Minibinder variants against phosphoenolpyruvate--glycerone phosphotransferase

The target was phosphoenolpyruvate--glycerone phosphotransferase from Bacillota.

Target sequence: MGFQIDTKDFIAYFEQTKKVIAGQREYVTELDSTTGDGDHWVNINMGFEKITALSQELETMDLAAMFKKVGMTMYSAVGGSSGALYGSGYMAASRYCTGKDYLDVHSLYEMYEAMLQEIMKRGKTEPGQKTMLDALSQALLAYKAALDAQADEKEVIKSFIEGARQGAESTRDMEAVKGRASYRTDKGVGHLDPGAVTMAMQLESMGTIILEKLK

Starting binder, the initial template: LSKTLIRERELLEYFQKLLAEGKATPELIEQAYAAFEGLLDFAVENDDMSPEDEAEYDSLLDEYQELFRRFME

In silico complex, binder last:
Amino acid sequence: MGFQIDTKDFIAYFEQTKKVIAGQREYVTELDSTTGDGDHWVNINMGFEKITALSQELETMDLAAMFKKVGMTMYSAVGGSSGALYGSGYMAASRYCTGKDYLDVHSLYEMYEAMLQEIMKRGKTEPGQKTMLDALSQALLAYKAALDAQADEKEVIKSFIEGARQGAESTRDMEAVKGRASYRTDKGVGHLDPGAVTMAMQLESMGTIILEKLK
Amino acid sequence: LSKTLIRERELLEYFQKLLAEGKATPELIEQAYAAFEGLLDFAVENDDMSPEDEAEYDSLLDEYQELFRRFME
């Protein structure tokens, strides 16, 4: 009736994400050069290149083991604090998935909520501060609203995607609290946060994989 | 220097030594991982790190991330 997703579906998600991010180098670098130091695309692209290089190994794992390996890969492949945040987020996903063979529409929400909470904790940040969290939090608000409205699962996932896009777009009007943009006179207002944009690409990729499976 | 960070440094050096000796077993990897999460917990629990603690925390973070890269090779 509804979707069930397992390790193979998440591998497809990582591969789709790699493809999308690889195709967006110029755009993401332009965003990052305006408000950052210009290396965001290189860092995030390296993360997904390294994850997808492990696809055959990951395929033999259950969800918890797969996300643990992905988290470790992010710790090593993505430099600095971004690597710690992405790594910790996937470690939270691993802990959530302990003992689970698959996720459905409810447990996928709960997994992403666990990831959101861990990233907020580790980053000492919250939504509204012009970070990747703005895409994830708006996607989850839209997801939850659709669940509460008892929308069918296709509509829940479409709402998740649109929420991710709107969350990233909303960073245009925010003042940066941390990072290089926070030192600008305008604090980055008028410019999208590149971390929120690449998070939205990831969340849209997940939604795309699920919508294909629901066909 | 916080006693927690001194302990984390000692653990990191232990893991680095065993990796260099070719002894990076699955059990060692799990232990290194747990120690790294303890390092992250220290940062969450200690908003007002001294400059000395902050410098050592940043160094440990980078060195654990490098250790994990070596585990994946």

All structures and outcomes described here were computed, and none was measured experimentally.

Design 1 carried the binder edits Leu40Ile/Gln65Met. Leu40 had rested against target Tyr75 and Arg122, with a backbone hydrogen bond to the latter, and Gln65 had hydrogen-bonded to the backbone of target Tyr75 and Gly80. This binder was predicted to engage the target about as tightly as the template, which was kept. In a different pose, Ile40 met target Tyr75 and Met91, while Met65 met Tyr75, Gly83 and Ala84. New nonpolar contact may have offset the lost hydrogen bonds.

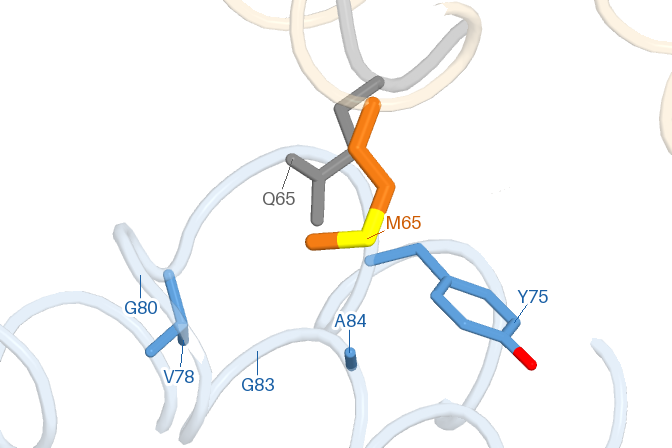
Gln65Met near target Tyr75, Gly80, Gly83 and Ala84, with the old side chain gray, the new one orange and target residues blue. These views use one predicted model apiece and draw its polar contacts as dashes; the discussion ignores those that don't recur across predictions.

Design 2 introduced Asp47Trp/Met72Tyr. Asp47, in a binder loop, had formed a salt bridge with target Lys124, and binder Met72, on helix 3, had touched target Thr73. With these edits, the binder was expected to bind far less avidly, and the template stood. No reliable pose emerged. Losing the charge pair or adding bulky rings could have been responsible.

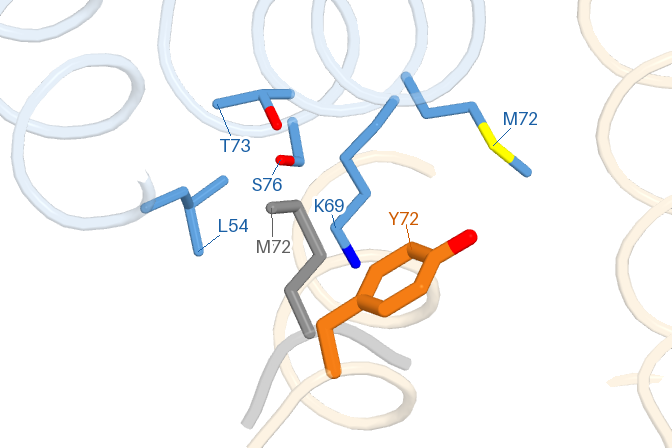
Binder Met72Tyr near target Lys69, Met72, Thr73 and Ser76.

Design 3 made the edit Glu30Gln on helix 2, where the glutamate had paired with target Lys68. The edit left predicted affinity about the same and was not carried forward. The binder adopted another pose, in which Gln30 had no lasting target contact, so this salt bridge appeared dispensable.

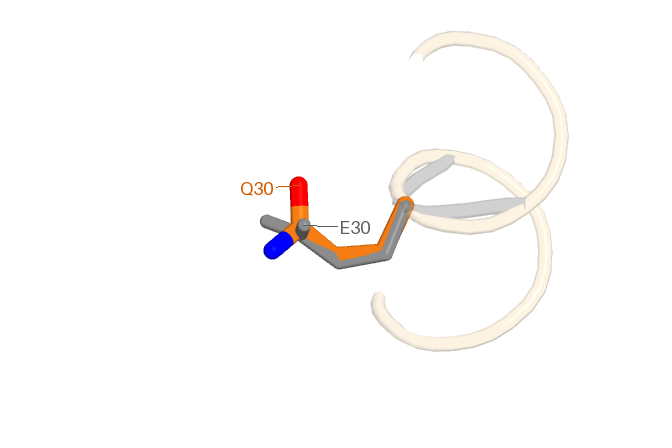
Glu30Gln, with the old binder superimposed on the new pose.

Design 4 tested Phe36Tyr/Phe68Leu. Both phenylalanines had packed against target Tyr75, from helices 2 and 3 respectively, and Phe68 had also touched target Ser76. The modelled binder engaged the target more tightly than the template and replaced it. Tyr36 stayed against Tyr75, while Leu68 touched only Ser76. Binder Tyr33 gained a hydrogen bond to the backbone of target Met72, and Leu40 lost its backbone bond to target Arg122. The pair may have let the helices settle better around Tyr75, though neither edit was tested alone.

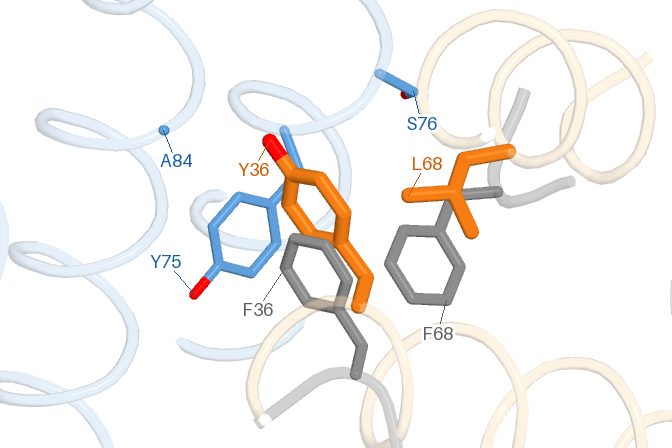
Phe36Tyr/Phe68Leu beside target Tyr75, Ser76 and Ala84.

Design 5 carried Tyr33Leu/Tyr36Glu. Both tyrosines had lain against target Tyr75, and Tyr33 had also packed against target Met72 and bonded to its backbone. Binding was predicted to be far less avid, and the edits were dropped. The binder could not be placed with confidence. Removing both rings probably stripped Tyr75 of cover, and a glutamate would be costly to bury there.

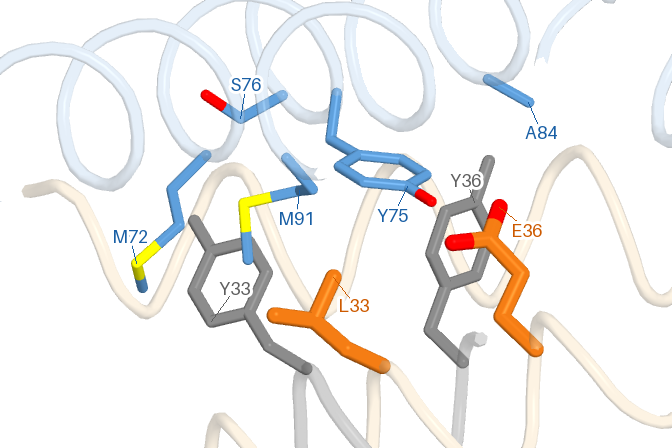
Tyr33Leu/Tyr36Glu near target Met72, Tyr75 and Ala84.

Design 6 introduced Glu30Phe/Glu37Met on helix 2. Glu30 had paired with target Lys68, while Glu37 had both packed against and hydrogen-bonded to target Tyr75. The edits severely compromised computed affinity and were not kept. No dependable pose was found. Since Glu30 had been replaceable by glutamine, losing the Glu37 hydrogen bond was a plausible cause, although phenylalanine at 30 could also have hurt.

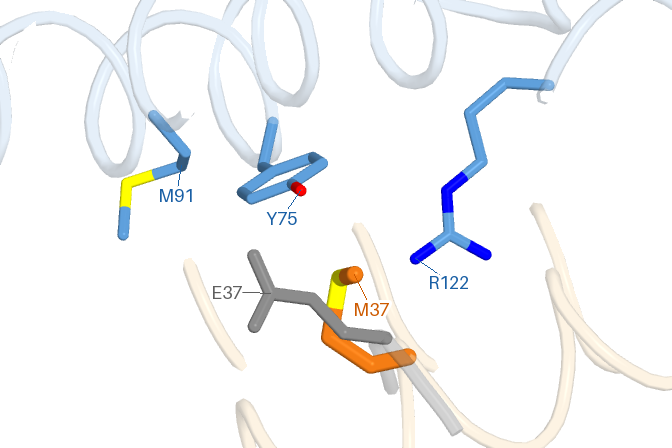
Glu37Met beside target Tyr75, Met91 and Arg122.

Design 7 combined Glu37Gln/Leu40Ile. Glu37 had bonded to target Tyr75, and Leu40 had sat among target Tyr75, Ala84 and Arg122. This binder was predicted to engage far less tightly than the template, which remained. Its placement was uncertain. An amide may accept the tyrosine's hydrogen bond less well than a carboxylate, and branching near the backbone may make isoleucine awkward here, although design 1 had accommodated it in another pose.

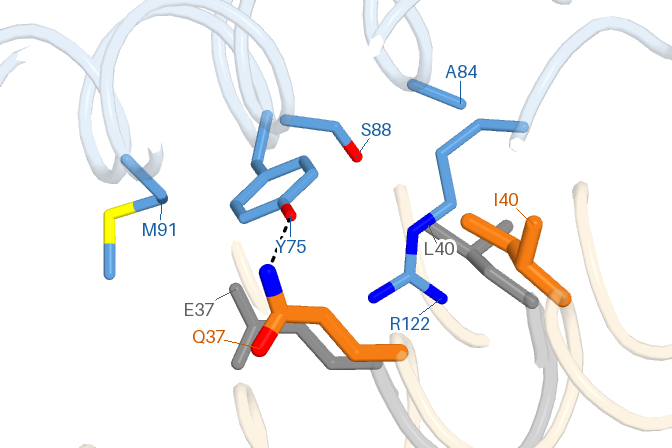
Glu37Gln/Leu40Ile among target Tyr75, Ala84, Met91 and Arg122.

Design 8 tested Tyr33Leu/Leu40Ile. Tyr33 had contacted target Met72 and Tyr75, and Leu40 had contacted target Tyr75, Ala84 and Arg122. With this pair, the binder was expected to bind far less avidly, so the template stayed. There was no trustworthy pose to inspect. Leucine at 33 offers neither a ring nor a hydroxyl, a possible cause shared with design 5, but Ile40 may have contributed.

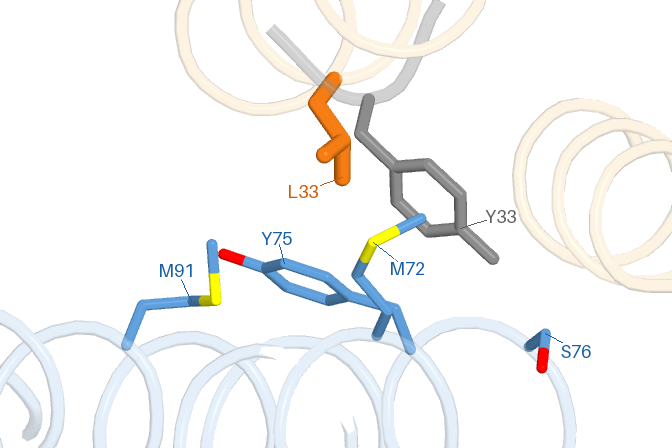
Tyr33Leu near target Met72, Tyr75, Ser76 and Met91.

Design 9 made the edit Ala43Asn on helix 2, where alanine had formed a backbone hydrogen bond with target Lys124. The edit boosted predicted affinity, and this design became the template. Asn43 kept that bond, and binder Asn46 gained a backbone bond to the same lysine. A small polar side chain may suit the neighborhood of this charged loop residue.

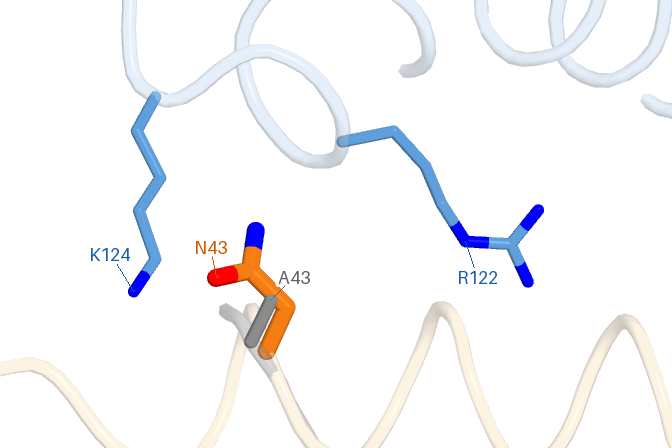
Ala43Asn beside target Arg122 and Lys124.

Design 10 carried Glu8Leu/Met72Ala. Glu8, on helix 1, had made no persistent target contact, and binder Met72 had leaned on target Ser76. The modelled binder engaged the target more tightly than the template and took its place. Leu8 likewise had no stable contact, Ala72 only grazed Ser76, and the Asn46 bond to target Lys124 disappeared. These contacts did not explain the gain, which might have come from less crowding at 72 or an effect of Leu8 within the binder.

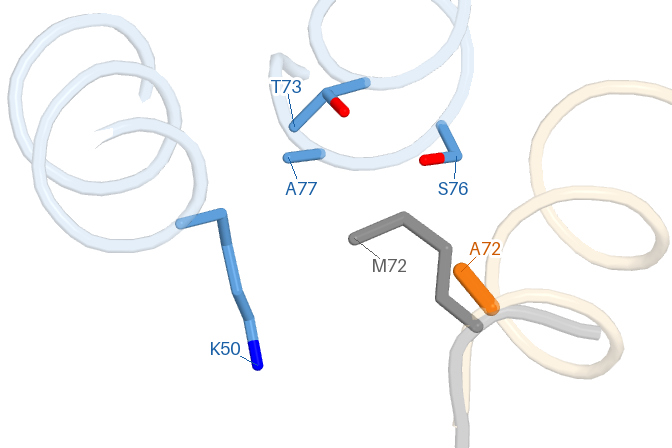
Binder Met72Ala near target Lys50, Thr73, Ser76 and Ala77.

Design 11 introduced Tyr36Met/Glu37Ser. Both old residues had packed against target Tyr75, with Glu37 also hydrogen-bonding to it. The binder was expected to bind far less avidly, and the edits were set aside. Met36 touched target Tyr75 and Ala84, Ser37 bonded to target Arg122, and binder Arg69 settled against target Ser76. These contacts apparently could not replace the ring and carboxylate around Tyr75.

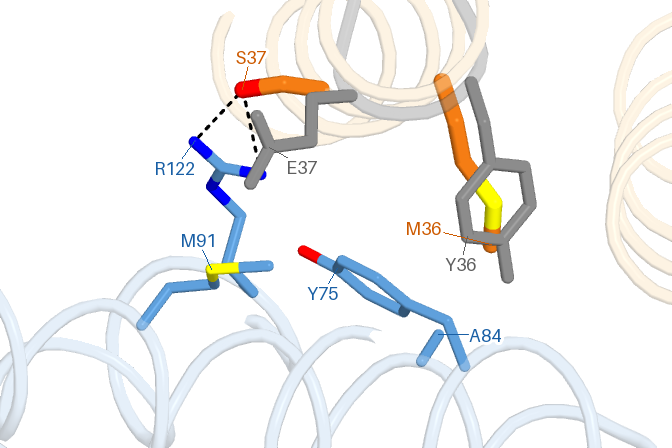
Tyr36Met/Glu37Ser among target Tyr75, Ala84, Met91 and Arg122.

Design 12 tested Arg69Phe/Ala72Met on helix 3, where both old residues had only brushed target Ser76. The edits sharply reduced predicted affinity, leaving the template unchanged. Phe69 still hardly reached Ser76, whereas binder Met72 packed against target Lys50, Ser76 and Ala77. Bulk at 72 may be unfavorable despite the added contact, consistent with designs 2 and 10, but that position was never edited alone.

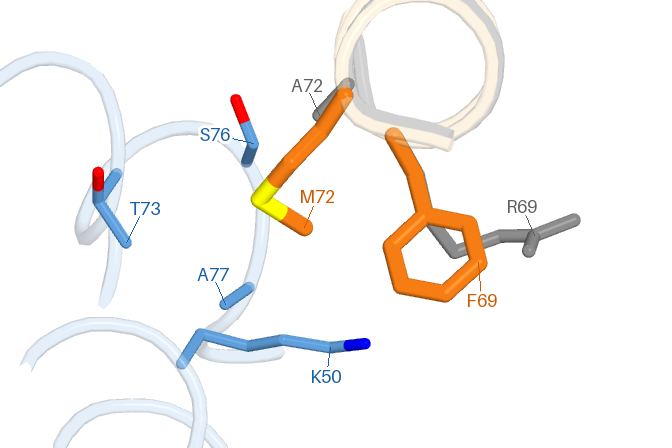
Arg69Phe/Ala72Met near target Lys50, Thr73, Ser76 and Ala77.

Design 13 combined Asn43His/Arg69Ala. Asn43 had made a backbone hydrogen bond with target Lys124, and Arg69 had skimmed target Ser76. This binder was computed to engage less tightly than the template and was not kept. His43 retained the bond and packed against Lys124, binder Asn46 regained its bond to that lysine, and Ala69 scarcely met Ser76. The contacts gave no clear reason for the decline.

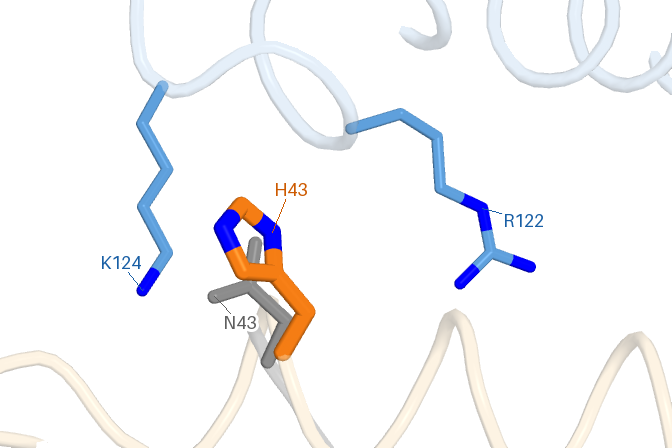
Asn43His beside target Arg122 and Lys124.

Design 14 carried Tyr33Met/Val44Tyr on helix 2. Tyr33 had contacted target Met72 and Tyr75, and Val44 had rested on target Lys121 and Arg122. With these edits, predicted binding was far less avid, and the template held. Met33 touched target Met72, Tyr75 and Met91 but lacked the hydrogen bond to the Met72 backbone, while Tyr44 touched only Lys121. Either the missing bond or a poorly fitting ring at 44 could account for the loss.

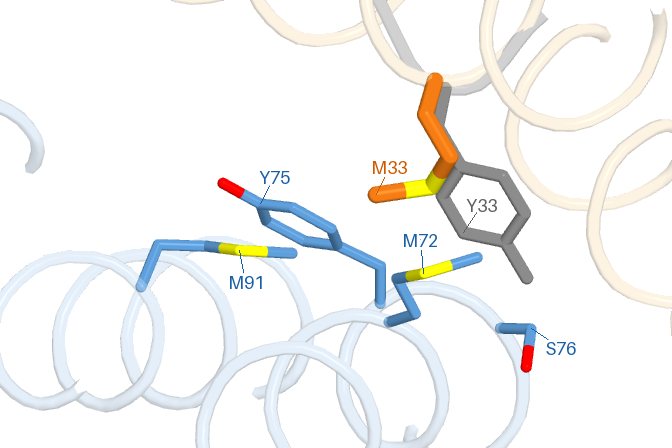
Tyr33Met near target Met72, Tyr75, Ser76 and Met91.

Design 15 made the edit Glu66Asp on helix 3, at a residue with no sustained target contact. The edit left computed affinity essentially unchanged and was not adopted. Asp66 also made no regular contact, so shortening the side chain while keeping its charge probably mattered little.

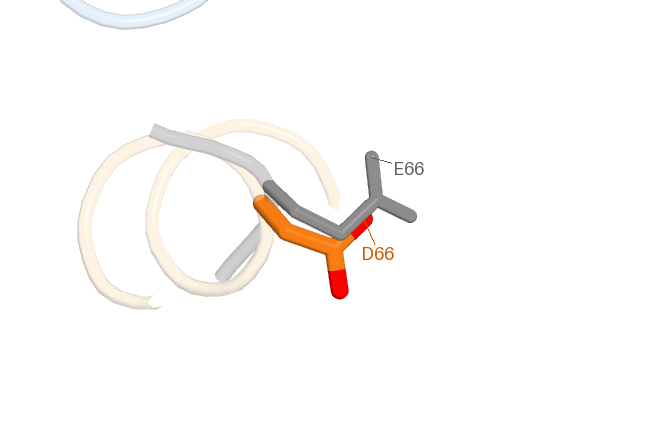
Glu66Asp on the binder.

The best design overall was design 10, carrying Glu8Leu/Phe36Tyr/Ala43Asn/Phe68Leu/Met72Ala. It was predicted to bind far better than the starting binder, with a confidently modelled interface.

Final sequence: LSKTLIRLRELLEYFQKLLAEGKATPELIEQAYAAYEGLLDFNVENDDMSPEDEAEYDSLLDEYQELLRRFAE

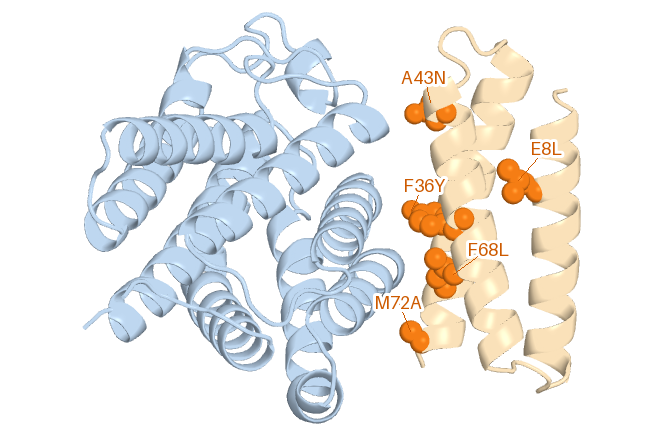
The final complex, with the target pale blue, the binder pale orange and side chains that differ from the start as orange spheres.

The predictions favor a binder whose helix 2 surrounds target Tyr75, with tyrosines at 33 and 36, a hydrogen-bonding glutamate at 37 and leucine at 40. Against the target's basic stretch, the favored design places a compact Val44 on Lys121 and Arg122, pairs Asp41 with Arg122 and Asp47 with Lys124, and sets Asn43 beside Lys124. On helix 3, it has leucine at 68 and a small residue at 72 facing target Ser76. Binder Glu30 and Gln65 add polar contacts but appear replaceable, with a change of pose. Largely on the evidence of paired edits, the predictions argue against removing the rings at 33 and 36 or the carboxylate at 37, and against bulky side chains at 44, 47 and 72.